User: How does the starting design sit on its target, an SGNH/GDSL hydrolase family protein from Spiroplasma?

Target: MKSLIKQHSDFYNDDLVFINIGTNDLMWIIDHNITDIDNAINKIINKLDEDLTELINKNIKKIVITNIADMGLIPNYKETINQQPMTNLVNKFNLKLTEEIKKANKNFEKTNIKEYDVFSKFNKLFEQFKNRGSQYQDSNASKIDINTLRTCLKSFRE

Starting binder: DDDDDDDVLKIKITVEIDDLVLEVIIVVTKKKDGDLEVNISFSVKKKKGKKYKPKVIVEEVSADDDEELRKRVRAFLFQALAIAFAIIEYVSQ

Here is the predicted structure of the unmutated complex.
């Protein structure tokens, strides 16, 4: 498994690093009916640990790790037989992620690792953007969240 | 050129929230071995401020057909918005 920090050619110790991983692995678990959920989650967490260790060895001081939004609500799974299984899987993953971030903060005293709780905040923030957008639909602001996402999703029909 | 990979898809999303402008660039590249690589970059700027580019790390993606690719990219678009919220909240401190 390759190091994900190769996505960037360099890191400086005052960089702010955001990490978001797990989305595609959770989709793989649901789409392929993986039954050993705990082992599959542990593999994702181990990869995160490798990336964190590498970043800390590069003297990075500030890391923000997002958890996973409720994937049961995205078009792929919403109102399908897999909606609740995906939501349950995300919740289970997010609990393990929180535990791992606590361990990492104990182990790496010089690096500040924060968790951003997207799961709790995404639906509220998304509805706020939809409501604000609806209020501004004869203006520029309304298209920030929904129309941009819809347009981008349509481009993949090729 | 040293880059033999082909870009399958390049998406630019611009989000304006209050006095912030956030740009998200998503590039999906089909590598020679058939794997798909997804790269996401974020920049956020106050309308009167300097542009800030946090470093963002996301998982690698493998997709063997167009249907799986669309599914994977849709998930990345939603997660890109989640990351955007996190960046905006952090920068707004």
């Amino acid at each position: 498994m390759k190091s994900l920090i190769k996505q960037h050619s360099d890191f400086y110790n005052d960089d702010l690093v955001f990490i978001n991983i797990g989305t595609n692995d959770l989709m793989w678990i649901i789409d392929h009916n993986i039954t050993d959920i705990d082992n599959a989650i542990n593999k994702i967490i181990n990869k995160l640990d490798e990336d964190l260790t590498e970043l800390i060895n590069k003297n990075i001081k500030k890391i923000v790790i997002t958890n996973i939004a409720d994937m049961g609500l995205i078009p792929n799974y919403k109102e399908t037989i897999n909606q609740q299984p995906m939501t349950n899987l995300v919740n289970k993953f997010n609990l393990k992620l929180t535990e791992e971030i606590k361990k990492a903060n104990k182990n790496f005293e010089k690096t500040n690792i924060k968790e951003y709780d997207v799961f709790s905040k995404f639906n509220k923030l998304f509805e706020q953007f939809k409501n604000r957008g609806s209020q501004y639909q004869d203006s520029n602001a309304s298209k920030i969240d929904i129309n941009t996402l819809r347009t981008c999703l349509k481009s993949f029909r090729e | 050129d040293d880059d033999d990979d082909d870009d399958v898809l390049k998406i630019k999303i611009t989000v304006e929230i209050d006095d912030l402008v956030l740009e998200v660039i998503i590039v999906v590249t089909k590598k020679k071995d058939g794997d798909l690589e997804v790269n996401i970059s974020f920049s956020v700027k106050k309308k009167k401020g300097k542009k800030y580019k946090p470093k963002v790390i996301v998982e690698e993606v493998s997709a063997d057909d167009d249907e799986e690719l669309r599914k994977r990219v849709r998930a990345f678009l939603f997660q890109a918005l989640a990351i955007a919220f996190a960046i905006i909240e952090y920068v707004s401190q």

Advisor: All structures and binding effects here are predicted by computation, not measured. This 93-residue minibinder pairs a strand, through K55 and I57, with the backbone of target L16, F18 and N20. Just beyond, binder E59 hydrogen-bonds to the target's G22–N24 turn. The binder's helix lays F78, L81, A82 and F85 against a hydrophobic patch around target F122.

User: How does the first trial, K55->G/E59->I/F76->W, fare?

Advisor: It ranks far worse, with no reliable placement on the target. Glycine cannot keep K55's salt bridges to target D10 and D15, isoleucine lacks E59's hydrogen-bonding carboxylate, and tryptophan adds bulk beside target N24. Any of these could contribute.

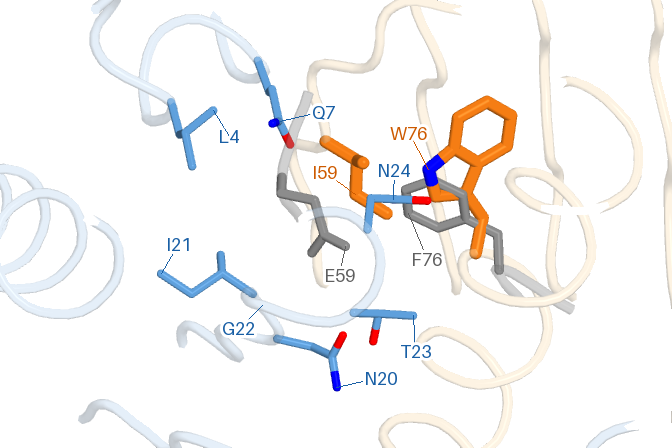
E59->I/F76->W laid onto the parent's pose near target G22, T23 and N24, with old side chains gray, new ones orange and target residues blue. These views use one predicted model apiece and draw its polar contacts as dashes; the description keeps to bonds found in a majority of the models.

User: What about V15->I/K55->T/I57->Y?

Advisor: The ranking is about level, so the parent stays. T55 gives up both salt bridges but still pairs with target F18. Y57 loses some hydrophobic packing while hydrogen-bonding to target D51, and I15 reaches target F129. Gains may offset losses.

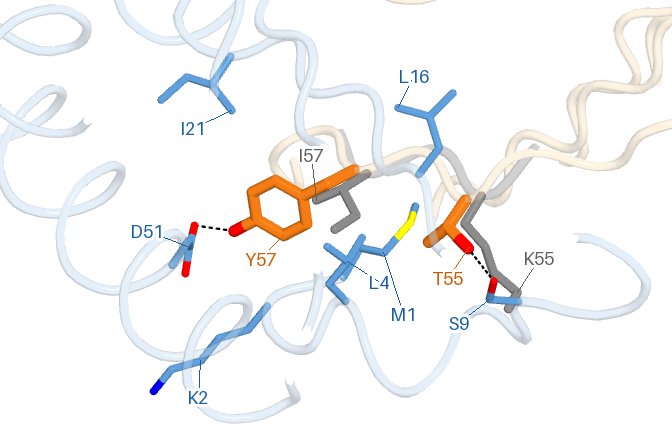
I57->Y/K55->T with target L4, L16, I21 and D51.

User: And E59->D/R72->I/V73->I?

Advisor: Predicted binding hardly changes, and the parent is retained. The shorter D59 keeps only the hydrogen bond to target G22 and lies near the like-charged target D25. I72 loses arginine's bond to target N24, which therefore looks dispensable. Position 73 makes no lasting contact either way.

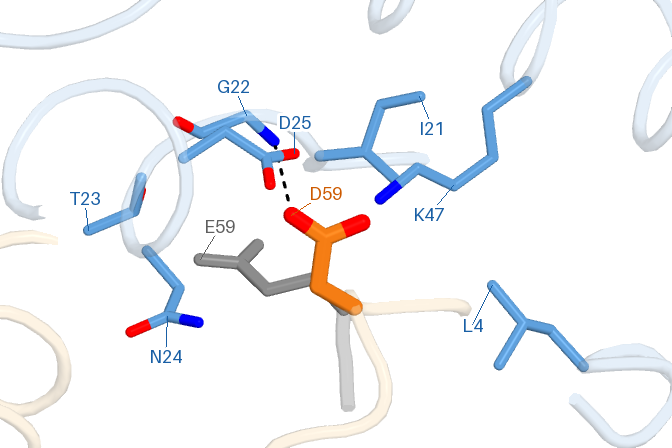
E59->D beside target G22, T23, N24 and D25.

User: What does I17->V/E60->I/I87->P do?

Advisor: It is predicted to impair binding severely, leaving no dependable pose. Valine shortens a side chain touching target F129, and I60 cannot form E60's salt bridge to target K2. Proline probably disrupts the helix where I87 meets target F18, though its effect is not isolated.

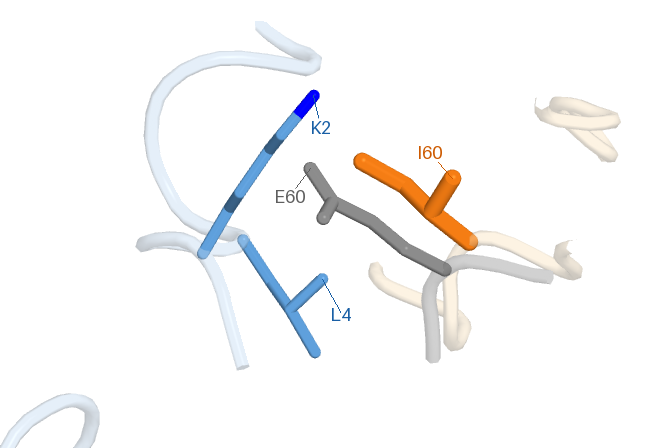
E60->I near target K2 and L4.

User: How about P54->V/V58->S/F78->H?

Advisor: This ties roughly with the parent and is not kept. V54 touches target L16 as well as F18, and neighboring binder K53 now pairs with that leucine's backbone. S58 preserves a backbone bond to target Q7, while H78's ring rests on target I74 and F122 as phenylalanine does.

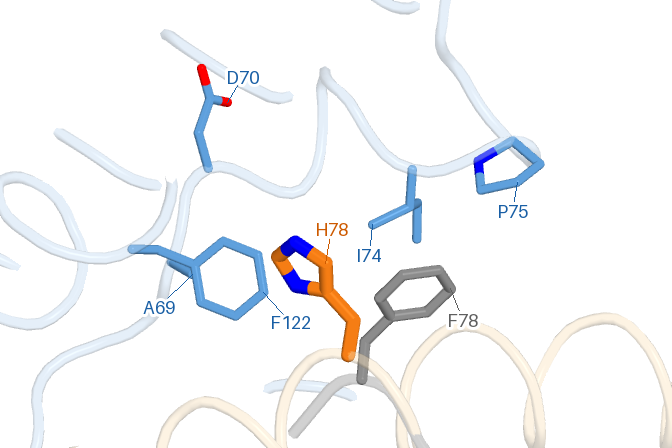
F78->H among target I74, P75 and F122.

User: What happens with V56->F/I57->W/L81->I?

Advisor: The trial ranks worse. I57 fills a pocket lined by target L4, I5, F11, V17, I19 and L55; W57 touches only I19 and I21 and loses its pairing with N20, suggesting it is too bulky. F56 and I81 pick up target F18 and L149 respectively, but in the shifted pose binder F85 leaves target Y116 and F122.

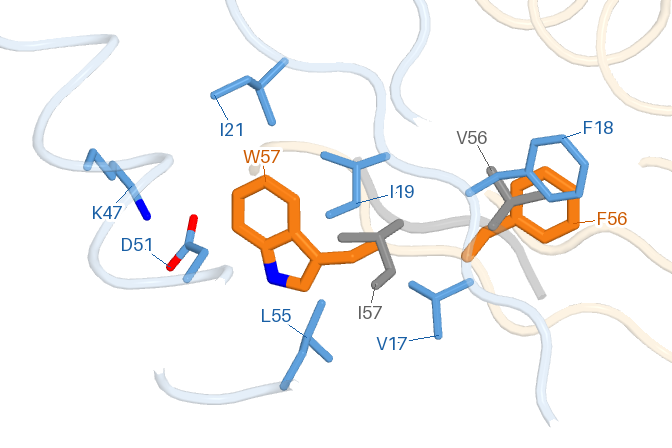
I57->W/V56->F with target F18, I19, I21 and L55.

User: And I57->S/L77->F/I83->E?

Advisor: These are predicted to diminish binding, and the pose becomes uncertain. Serine is probably too small and polar for I57's pocket. However, F77 also adds bulk where leucine meets target C152 and L153, and E83 puts a charge where isoleucine rests on target N20.

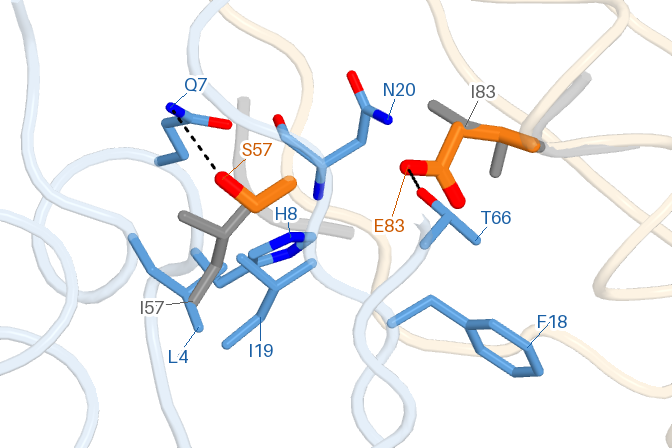
I57->S/I83->E near target L4, F18, I19 and N20.

User: How does I57->M/R74->L/E89->Y compare?

Advisor: It is computed to be roughly neutral, so the parent stands. Flexible, hydrophobic M57 reproduces isoleucine's pocket contacts and strand pairing. L74 moves from target L153 to P75, and Y89 stays on target Y116 but loses both the hydrogen bond there and the salt bridge to target K121.

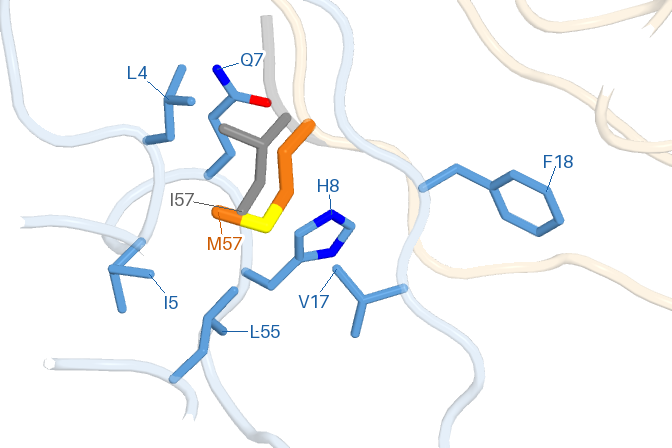
I57->M with target L4, I5, V17 and L55.

User: What about E16->W/V61->N/Y90->V?

Advisor: The ranking barely moves, and none is kept. Position 16 stays clear of the target, and N61 gains a hydrogen bond to target N24. The smaller V90 retains target F18 but loses L16 and V64, so a large ring may be unnecessary there.

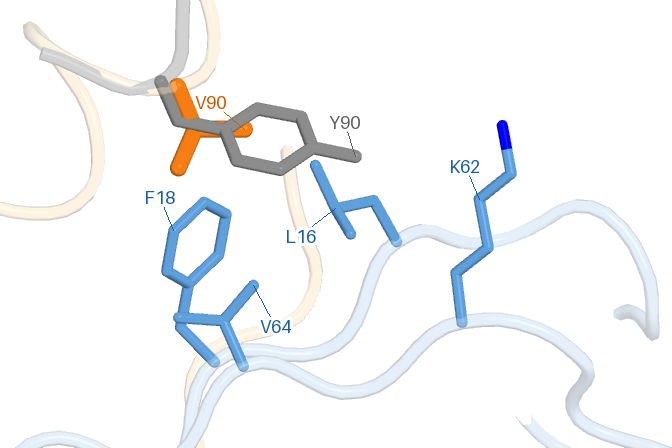
Y90->V near target L16, F18 and V64.

User: What comes of R70->E/L81->R/E89->D?

Advisor: The combination is predicted to improve binding and becomes the parent. The contacts do not readily explain why. Position 70 moves from target F156 to L153, R81 has no consistent partner where leucine touched target F122, and D89 keeps only packing against target Y116. As the pose shifts, binder L9 gains target L153.

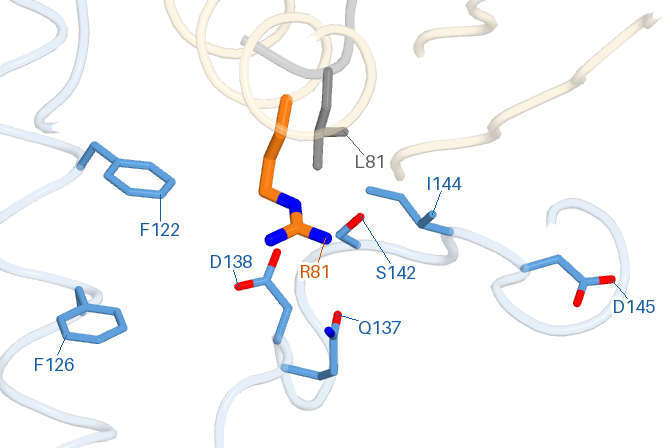
L81->R with target F122, F126, D138 and D145.

User: On that parent, what does L9->Y/P54->V do?

Advisor: It ranks better, and both mutations carry forward. Y9 gives up leucine's contacts with target C152, L153 and F156 without settling elsewhere in this pose. V54 again adds target L16, while binder K53 pairs with that residue and forms a salt bridge to target D14. Valine may extend the strand better than proline, though its earlier trial was neutral overall.

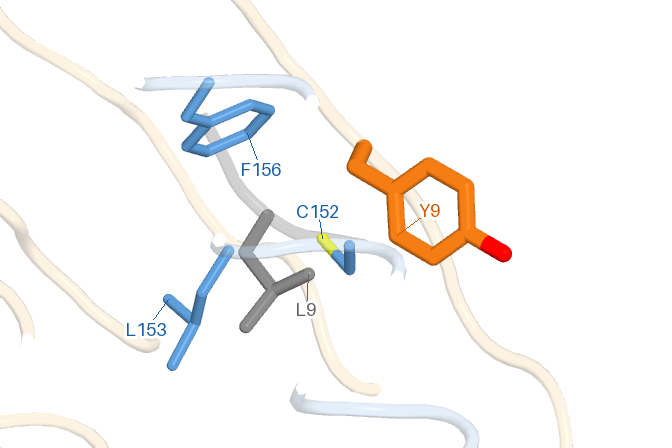
L9->Y near target C152, L153 and F156.

User: And E16->R/F85->Y/Y90->E?

Advisor: This set is computed to be favorable and is adopted. E90 still touches target F18 and V64 and adds salt bridges to target K62 and K114, a plausible source of the gain. Y85 keeps phenylalanine's contacts with target L125, F126 and F129, while R16 only grazes target G133–Q135.

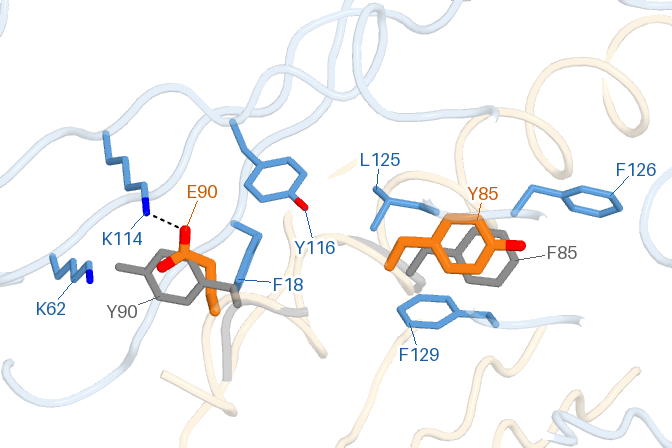
Y90->E/F85->Y with target K62, K114, L125 and F129.

User: How does L36->Y/E59->D/D66->E fare?

Advisor: It is predicted to boost binding and gives the next parent. Y36 reaches target I144, where leucine had no stable contact. D59 matches this parent's glutamate in bonding to the backbone of target G22, T23 and N24, and position 66 remains near the like-charged target D145. The new aromatic packing may be what helps.

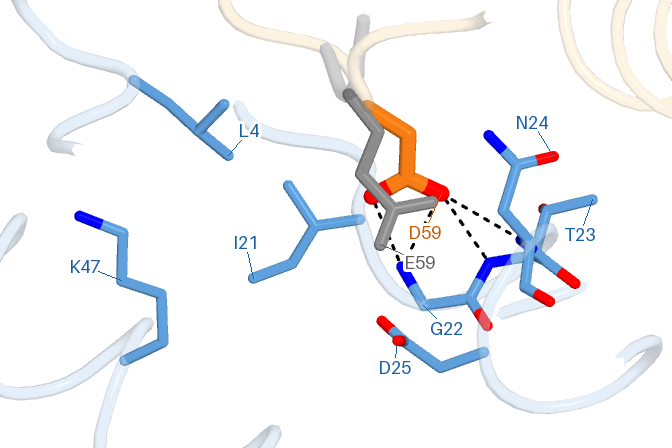
E59->D with target I21, G22, T23 and N24.

User: What about V54->M/K55->F/Y85->R?

Advisor: They are computed to be strongly unfavorable. M54 keeps valine's contacts. F55 retains the strand pairing but loses the bond to target D10 and the salt bridge to D15, while R85 leaves target F129 and only brushes L125. Since threonine at 55 was tolerated, losing lysine seems an incomplete explanation. Added bulk, charge at 85 or the shifted pose, which costs binder Y9 and I13 contacts, may matter.

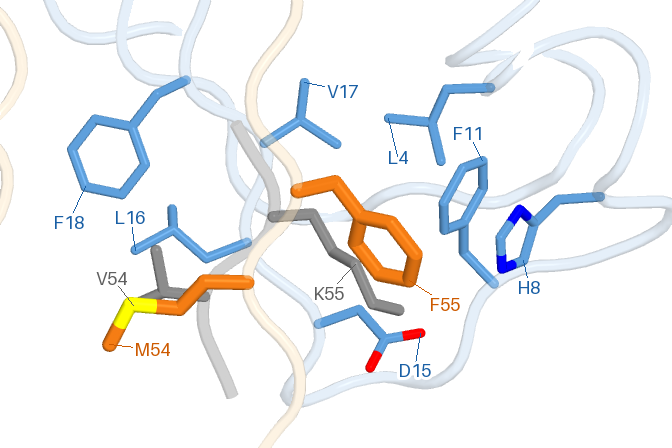
K55->F/V54->M near target H8, F11, D15 and F18.

User: And R16->N/Y85->S?

Advisor: Predicted binding is essentially unchanged, so the parent stays. N16, like arginine, merely skims the target. S85 keeps target L125 but loses F129, suggesting that the ring is optional and that its loss alone does not explain the preceding trial.

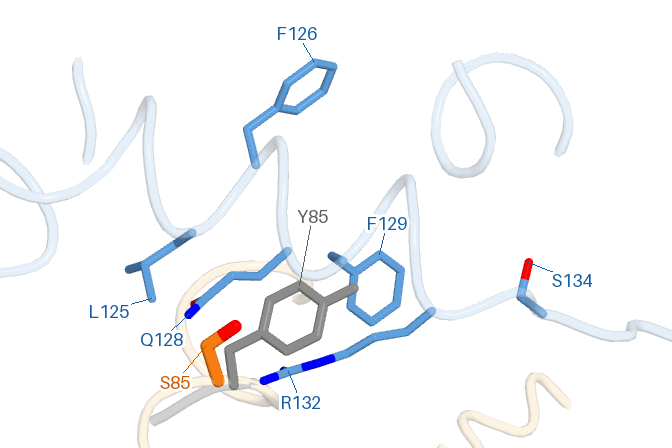
Y85->S beside target L125, F126 and F129.

User: What does D18->G/E70->K do?

Advisor: It ranks alongside the parent and is not adopted. G18 loses a salt bridge to target R132, and K70 keeps target T148 but loses C152. Neither that bridge nor the sign of the charge at 70 appears decisive.

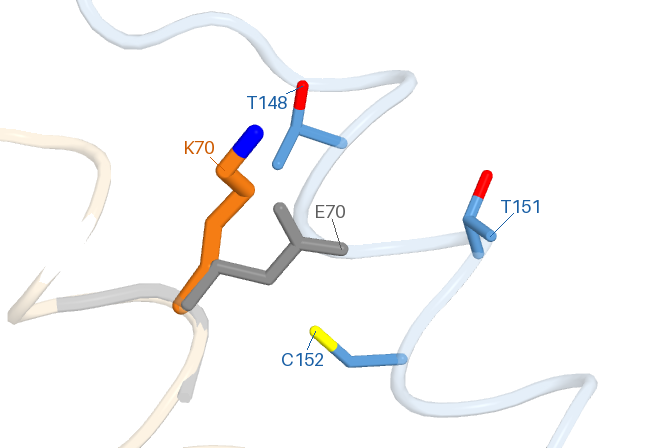
E70->K near target T148, T151 and C152.

User: How about A75->G/F78->H/I87->V?

Advisor: The effect is computed to be negligible, leaving the parent in place. G75 loosens the contact with target M27, and V87 still meets target F18. H78 stays against target I74 and F122 and hydrogen-bonds to the backbone of target D70, so this site again seems to accept a polar ring.

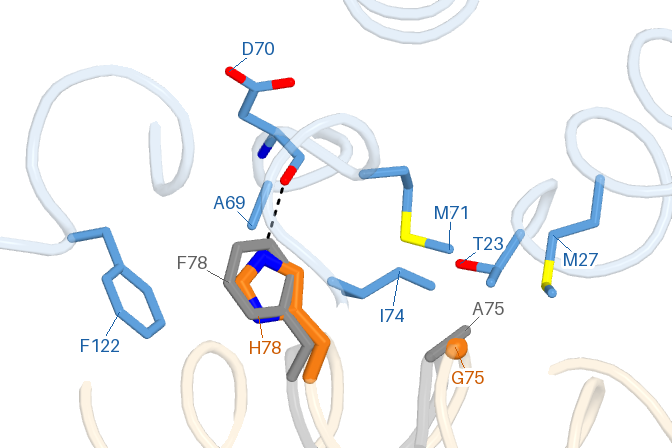
A75->G/F78->H with target M27, D70, I74 and F122.

User: Which design comes out best overall?

Advisor: It carries L9->Y/E16->R/L36->Y/P54->V/E59->D/D66->E/R70->E/L81->R/F85->Y/E89->D/Y90->E and ranks far better than the start, with a confidently predicted interface. In this model, binder Y9 packs on target I144, I146 and L149, and binder R81 hydrogen-bonds to the backbone of target S155 and F156.

Final binder: DDDDDDDVYKIKITVRIDDLVLEVIIVVTKKKDGDYEVNISFSVKKKKGKKYKVKVIVDEVSADDEEELEKRVRAFLFQARAIAYAIIDEVSQ

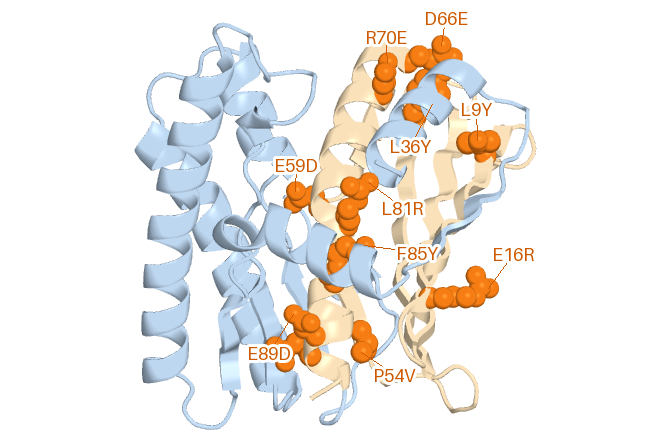
The whole final complex, with the target pale blue, the binder pale orange and side chains that differ from the start as orange spheres.

User: So what does this target want from a binder?

Advisor: The predictions favor a strand at binder positions 53–57 paired with target L16–N20. It carries valine at 54, lysines at 53 and 55 facing target D14 and D15, and isoleucine or methionine at 57 in the hydrophobic pocket, with tyrosine tolerated. An acidic residue at 59 suits the backbone of target G22–N24.

Along the helix, they favor a ring at 78 against target I74 and F122, arginine at 81, and glutamate at 90 between target K62 and K114. Tyrosine fits at 85, although serine is tolerated. Tyrosines at binder 9 and 36 add packing around target I144.

Because mutations come in groups, the warnings are tentative. The predictions disfavor sets containing glycine or phenylalanine at 55, tryptophan or serine at 57, isoleucine at 59 or 60, glutamate at 83, arginine at 85, or proline within the helix at 87.